# Fitting an antibody to a proline loop and its neighboring helices

A proline flanked by glycine and cysteine marked this site, in a short loop beside helices rich in acidic residues. The target was an HTH hxlR-type domain-containing protein from Halobacteria, and the binder an antibody Fv.

Target: MRENERWQAKWHGLQDVLGPKWSVHVLRLLSDGPCGFNEIEGELDGLTAPMLSQRLKELRCHGFVERTVAETSPPTTSYSLTDQGERVAVHLRELESLVELRDRATEAGRVEDCLDTAAECRTEALADGCVTVGDGC

Starting antibody: VH: EVTLKESGPALVKPTQTLTLTCTFSGFSIHPRGLIFGWIRQPPGKALEWLANINGVENKDYNPSLKNRLTISKDTSKNQVVLTMTNMDPVDTATYYCARIILKFLMVWGQGTMVTVSS VL: DIQMTQSPSSLSASVGDRVTITCLASEDIDSWLAWYQQKPGKAPKLLIYAADVLESGVPSRFSGSGSGTDYTLTISSLQPEDFATYYCQQSNSTPWTFGGGTKVEIK

A model of the two together, with the target as the first chain:
Amino acid sequence: MRENERWQAKWHGLQDVLGPKWSVHVLRLLSDGPCGFNEIEGELDGLTAPMLSQRLKELRCHGFVERTVAETSPPTTSYSLTDQGERVAVHLRELESLVELRDRATEAGRVEDCLDTAAECRTEALADGCVTVGDGC
Amino acid sequence: EVTLKESGPALVKPTQTLTLTCTFSGFSIHPRGLIFGWIRQPPGKALEWLANINGVENKDYNPSLKNRLTISKDTSKNQVVLTMTNMDPVDTATYYCARIILKFLMVWGQGTMVTVSS
Amino acid sequence: DIQMTQSPSSLSASVGDRVTITCLASEDIDSWLAWYQQKPGKAPKLLIYAADVLESGVPSRFSGSGSGTDYTLTISSLQPEDFATYYCQQSNSTPWTFGGGTKVEIK
């Protein structure tokens, strides 16, 4: 496989894991320690139980999250990062420290102020990411 | 942001059992999932890791302290407890608890000085 | 057990100096390494984790580098508040172990 195809294939896989809404948030929350399903749902406002169930299934299938059933009465389930998940979470936290998103209270933080160079491609989040505009972008 | 505070006796006699309590607050996930460790530092000397507690029953101990250590977590009281048996003057140190995130000691308590002498 | 050999054990430097502290692990620790700063009478404070990731609120003059067994903490321009003892620590395997410390003193 050529090097150009290799890194692209890797990023296609990473996008499948990290791209869905809430996937990164779940990984980031679990970096604080193991959590139960209801705890994750309660900490991430706007995350629904069906969506969390799907995100956890995907993260488990890709080997970033594991599920453990404790022998308690009643039995308790917790989710935790695998070794691979922990390595990814270190880098997610690094991105938090390296990246400064422009504050919406400043002029530079508004999308319409940053679109001077987007004249060729307009994939703006006009519908909260529900609209894909032009595949040639 | 988790905050931590150690408490326990300042003076312990040789052969006695030391019990140290770390009280935590300000957590963002259920206390059951919080991971903690204990570290000590003899006066003027380097830091020494003692024990970790991860989840409900995952515990790791420094083998150089053999079976002298017991760590537990009481989520109803927001406490982590370290017990160390058969204290000796060489165990004189400042004892710290710490919050562990991703295998790193991210947040430390202020420490508590324990002197072991007759 | 993984032994952490830290050097130098002490150094004297002036404000504005570039300071380099090294930490050698007895076996590969795969970047599971942290650097701590400790001032007299105070608890250690995390500066860098995962060998090169700067903890939130730590000044950018601090940086970490290295891999495998060889790791380095660098202070690019020493400030008065940086006079302290620095420790490296590995968390690749238990028992977790610390270096012996490097005391940075004012010249």

Antibody residues carry HC (heavy chain) or LC (light chain) and are numbered sequentially along each chain; unprefixed residues are the target's. Each mutant was compared with the template, the best design so far. All structures and binding outcomes here were computed, and none was measured.

## 1. HC Asn54Asp + HC Val56Phe

This CDR-H2 pair was predicted to improve binding and became the template. Neither original residue had touched the target consistently. Now HC Asp54 rested against Pro34, and HC Phe56 covered Pro34, Cys35, Ala70 and Ser78. Aromatic rings pack well against proline, a plausible benefit, though neither mutation was tested alone.

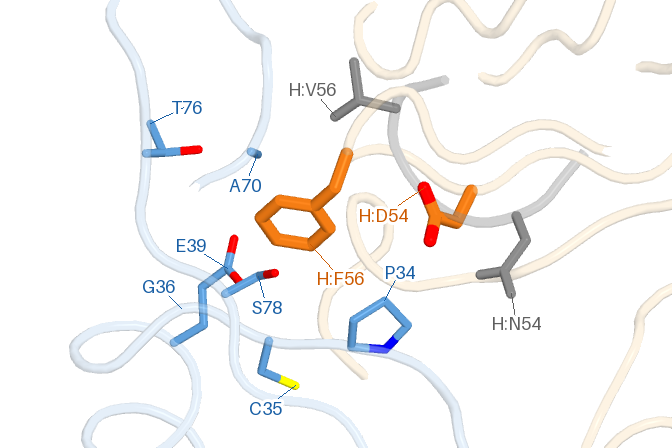
HC Asn54Asp + HC Val56Phe (old side chains gray, new orange) near target Pro34, Cys35, Ala70 and Ser78 (blue). In every panel, a dashed line is a polar contact in that particular model; a bond that most other predictions lack is treated as absent in the text.

## 2. HC Ser28Arg + HC Ile101Gln

The mutant was predicted to impair binding severely. HC Ser28 had grazed Glu43, while HC Ile101 had brushed Ser31, Asp32 and Arg93. No reliable complex emerged, leaving it unclear whether the bulky arginine or the polar glutamine was responsible.

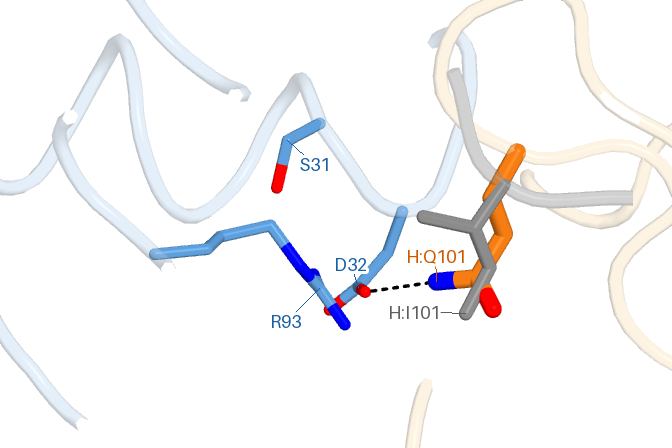
HC Ile101Gln with target Ser31, Asp32 and Arg93.

## 3. HC Ile35Val

Trimming this CDR-H1 residue was predicted to be helpful, and valine was kept. Isoleucine had pressed against Gly33 and Pro34, whereas valine only skimmed them and Asp32. HC Ile29 gained contact with Glu43, while HC Arg99 lost its hydrogen bond to the Asp32 backbone. Perhaps the smaller side chain let the loop settle differently.

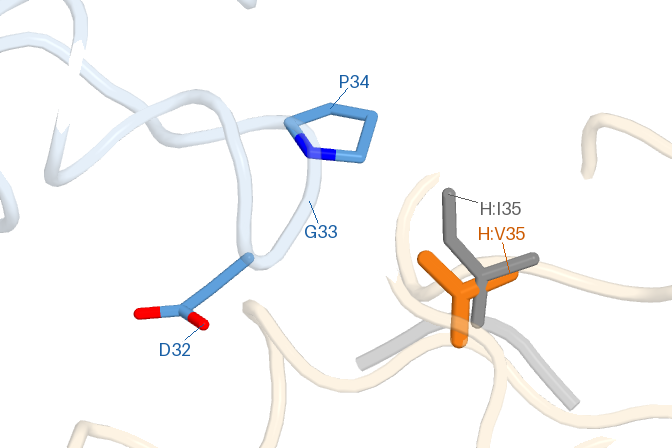
HC Ile35Val beside target Asp32, Gly33 and Pro34.

## 4. HC Asp54Leu + HC Ile100Lys

Together these were predicted to be harmful, so the template stayed. HC Leu54 lost the aspartate's contact with Pro34, and HC Lys100 lost the isoleucine's faint touch on Asp32. CDR-H1 also let go of Glu43, suggesting that the disturbance spread beyond the mutated positions.

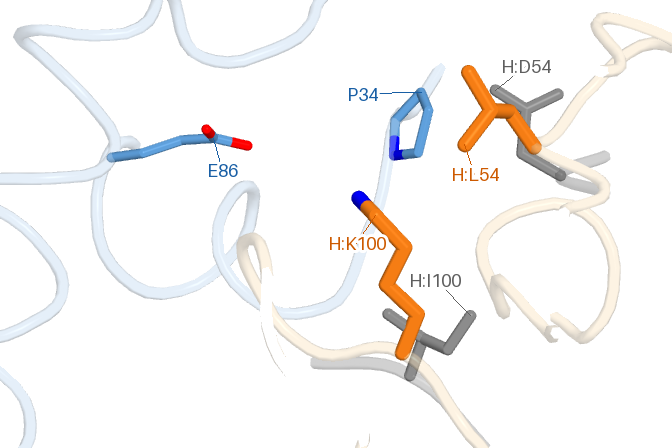
HC Asp54Leu + HC Ile100Lys with target Pro34 and Glu86.

## 5. LC Asp30Leu

This CDR-L1 mutation was predicted to be harmless, but offered no gain and was not kept. The aspartate's salt bridge with Arg87 gave way to a backbone hydrogen bond to the same residue. That charge pair was apparently dispensable.

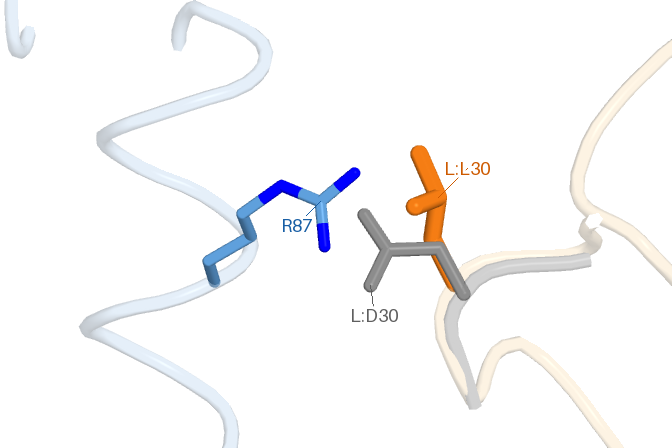
LC Asp30Leu facing target Arg87.

## 6. HC Phe56Ile + LC Val53Gly

The combination was predicted to impair binding greatly and could not be placed with confidence. It removed both the ring over Pro34 and Cys35 and the CDR-L2 side chain against Glu94. Either loss of packing could have mattered.

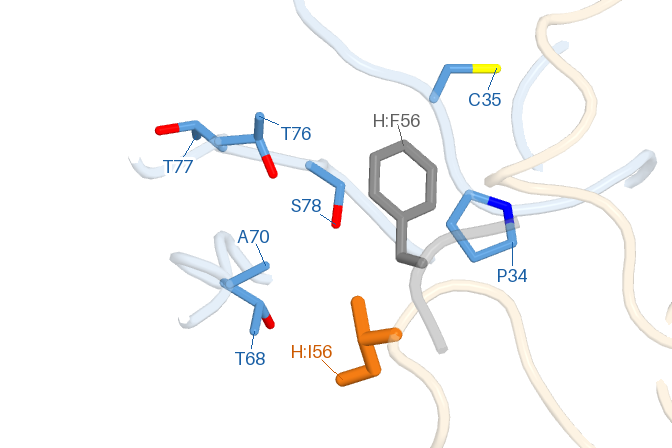
HC Phe56Ile near target Pro34, Cys35, Ala70 and Ser78.

## 7. HC Ser28His + HC Phe56His

The two histidines were predicted to be very harmful, with no trustworthy bound structure. Histidine is smaller and more polar than phenylalanine, so it may have suited the Pro34 patch poorly. However, HC Ser28, at the fringe of Glu43, had also been replaced in mutant 2 and remained a suspect.

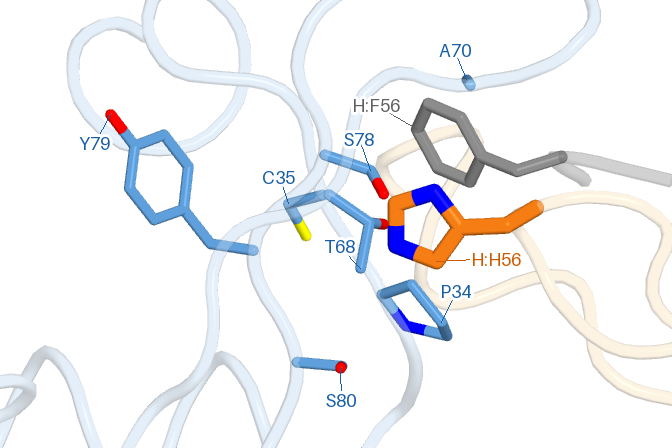
HC Phe56His, laid onto the template's pose, near target Pro34, Cys35, Ala70 and Ser78.

## 8. HC Gly33Val + LC Asn92Arg

This mutant was predicted to improve binding, and both mutations joined the template. HC Val33 nestled against Asp32, Gly33 and Cys35, where glycine had made only glancing contact. In CDR-L3, LC Arg92 just reached Asp83, whereas asparagine had lacked a steady partner. Fuller packing, a positive charge near an acid, or both may have helped.

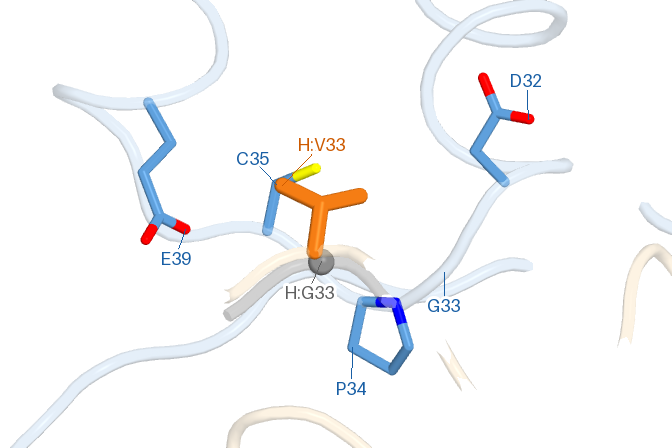
HC Gly33Val with target Asp32, Gly33, Pro34 and Cys35.

## 9. HC Ile101Val

Shortening this CDR-H3 residue was predicted to leave binding about the same, and isoleucine stayed. Both side chains leaned on Arg93, so the extra carbon seemed unnecessary for that contact.

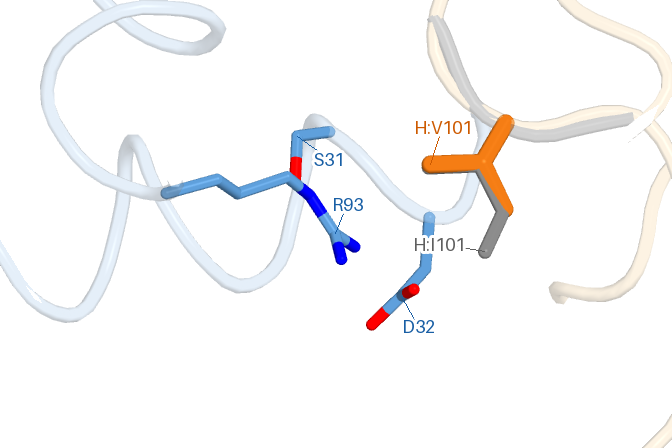
HC Ile101Val near target Ser31, Asp32 and Arg93.

## 10. HC Arg32Glu + HC Leu102Phe

These mutations were predicted to impair binding sharply, leaving no dependable pose. HC Arg32 had formed a salt bridge with Glu39, which glutamate would be expected to repel. HC Leu102 had fitted among Ser31, Glu86, Ala89 and Val90, where phenylalanine may have been too bulky. The two effects could not be separated.

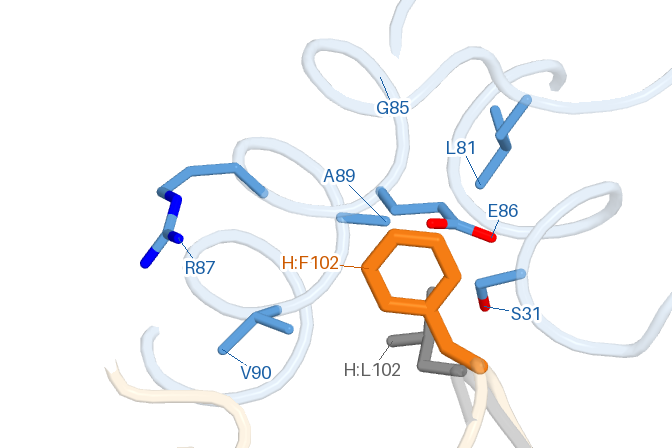
HC Leu102Phe, laid onto the template's pose, among target Ser31, Glu86, Ala89 and Val90.

## 11. HC Leu34Arg + LC Asp30Ser

The pair was predicted to be highly harmful. HC Arg34, like leucine, hardly reached Asp32. LC Ser30 lost both the salt bridge and the backbone hydrogen bond to Arg87, which now lay near the like-charged LC Arg92. HC Val33 also slipped off Asp32 and Gly33. Given mutant 5, the missing salt bridge alone seemed an unlikely explanation.

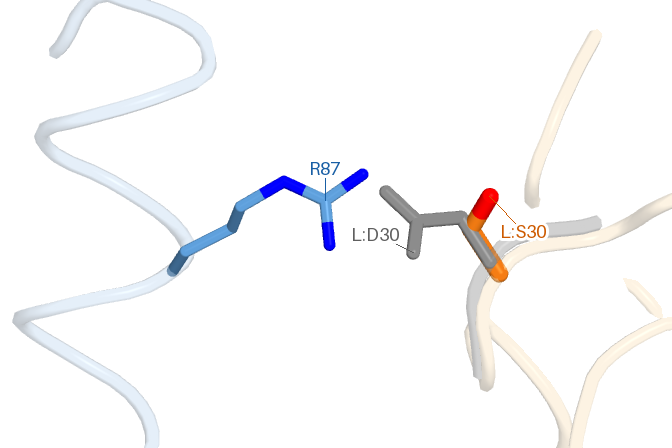
LC Asp30Ser beside target Arg87.

## 12. HC Val33Gln + HC Lys103Arg

This combination was predicted to be neutral and was not adopted. HC Gln33 retained valine's packing and added hydrogen bonds to the backbones of Leu29 and Gly33. HC Arg103 preserved lysine's salt bridges with Asp83 and Glu86. CDR-H1 lost its contacts with Glu43, possibly offsetting the new bonds.

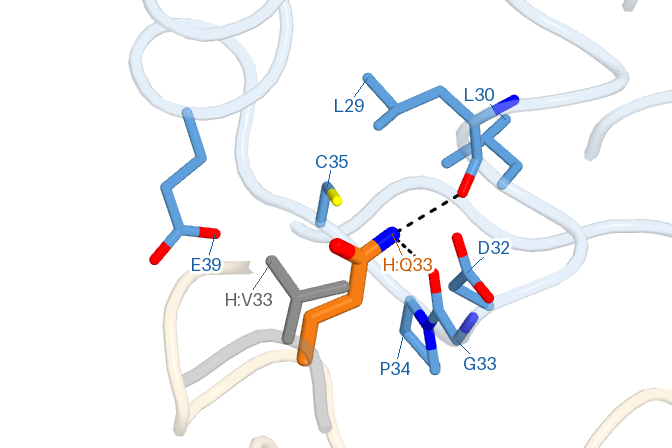
HC Val33Gln with target Leu29, Asp32, Gly33 and Cys35.

## 13. HC Arg32Asn

Asparagine was predicted to be harmless, though no better, so the template kept arginine. A hydrogen bond replaced the salt bridge with Glu39, and the packing persisted. A neutral hydrogen-bond donor apparently sufficed for this acid.

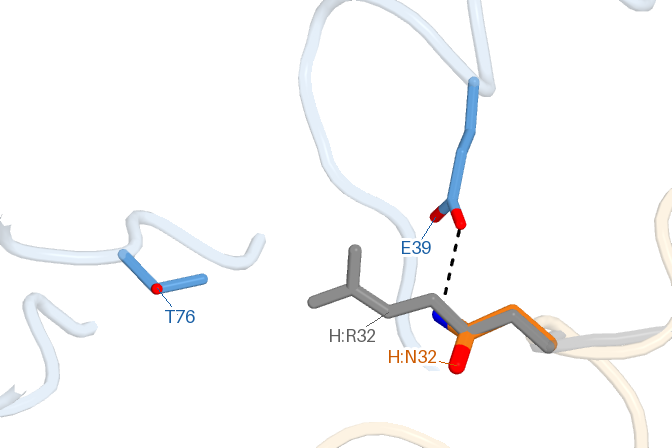
HC Arg32Asn near target Glu39 and Thr76.

## 14. HC Leu102Lys

This single mutation was predicted to impair binding drastically, and no convincing complex was modelled. Leucine had shared a backbone hydrogen bond with Ser31 and tucked against Ser31, Glu86, Ala89 and Val90. Placing a charge beside the nonpolar Ala89 and Val90 was probably costly, despite the neighboring acid.

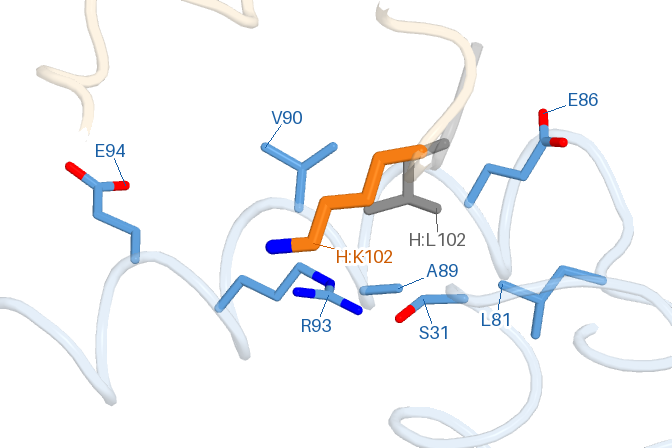
HC Leu102Lys, laid onto the template's pose, among target Ser31, Glu86, Ala89 and Val90.

## 15. HC Ile29Leu + HC Arg99Tyr

The mutant was predicted to be strongly harmful. HC Leu29 kept isoleucine's contact with Asp32 but lost Glu43, and HC Tyr99 merely brushed Asp32, where arginine had made a salt bridge. HC His30 and HC Val33 also lost contacts. The missing charge pair, a shifted CDR-H1, or both could explain the result.

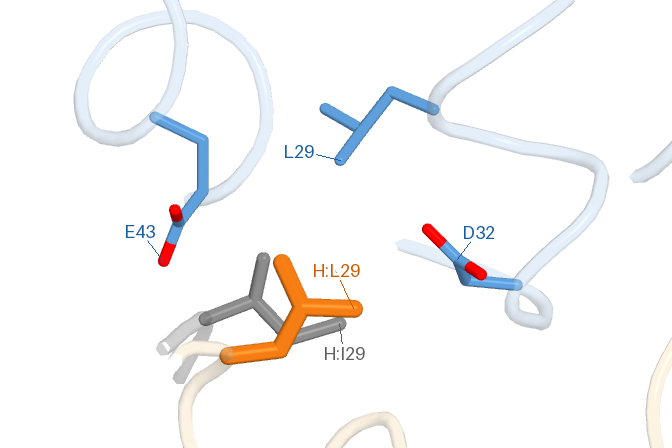
HC Ile29Leu with target Leu29, Asp32 and Glu43.

## What this target wants from a binder

Mutant 8 was the best overall, carrying HC Gly33Val + HC Ile35Val + HC Asn54Asp + HC Val56Phe + LC Asn92Arg. Together these were predicted to improve binding greatly over the start, with moderate confidence in the modelled interface.

Final antibody: VH: EVTLKESGPALVKPTQTLTLTCTFSGFSIHPRVLVFGWIRQPPGKALEWLANIDGFENKDYNPSLKNRLTISKDTSKNQVVLTMTNMDPVDTATYYCARIILKFLMVWGQGTMVTVSS VL: DIQMTQSPSSLSASVGDRVTITCLASEDIDSWLAWYQQKPGKAPKLLIYAADVLESGVPSRFSGSGSGTDYTLTISSLQPEDFATYYCQQSRSTPWTFGGGTKVEIK

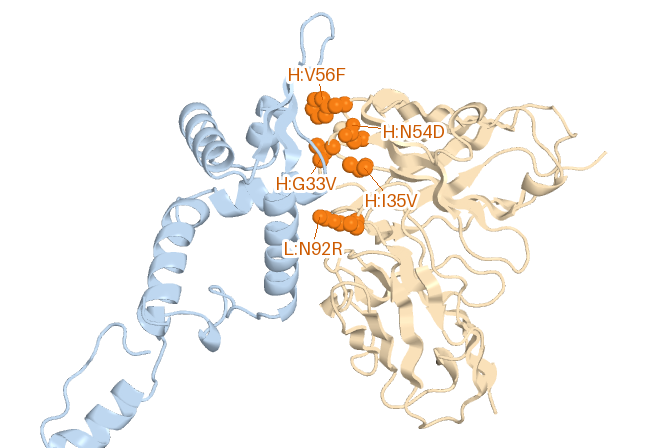
The final complex, target pale blue and antibody pale orange, with side chains that differ from the start as orange spheres.

Around the proline loop, the predictions favored phenylalanine at HC 56 together with aspartate at HC 54, a side chain such as valine or glutamine at HC 33, and a compact valine at HC 35. Against Ala89 and Val90, they favored leucine at HC 102, with isoleucine or valine at HC 101 beside Arg93.

The preferred designs also gave the target's acids partners: HC Arg99 for Asp32, lysine or arginine at HC 103 for Asp83 and Glu86, and arginine or asparagine at HC 32 for Glu39.

The clearest predicted liability was lysine at HC 102. Paired mutations suggested, less certainly, avoiding extra bulk there, an acid facing Glu39, arginine at HC 34, and replacement of HC Ser28, HC Phe56 or HC Arg99.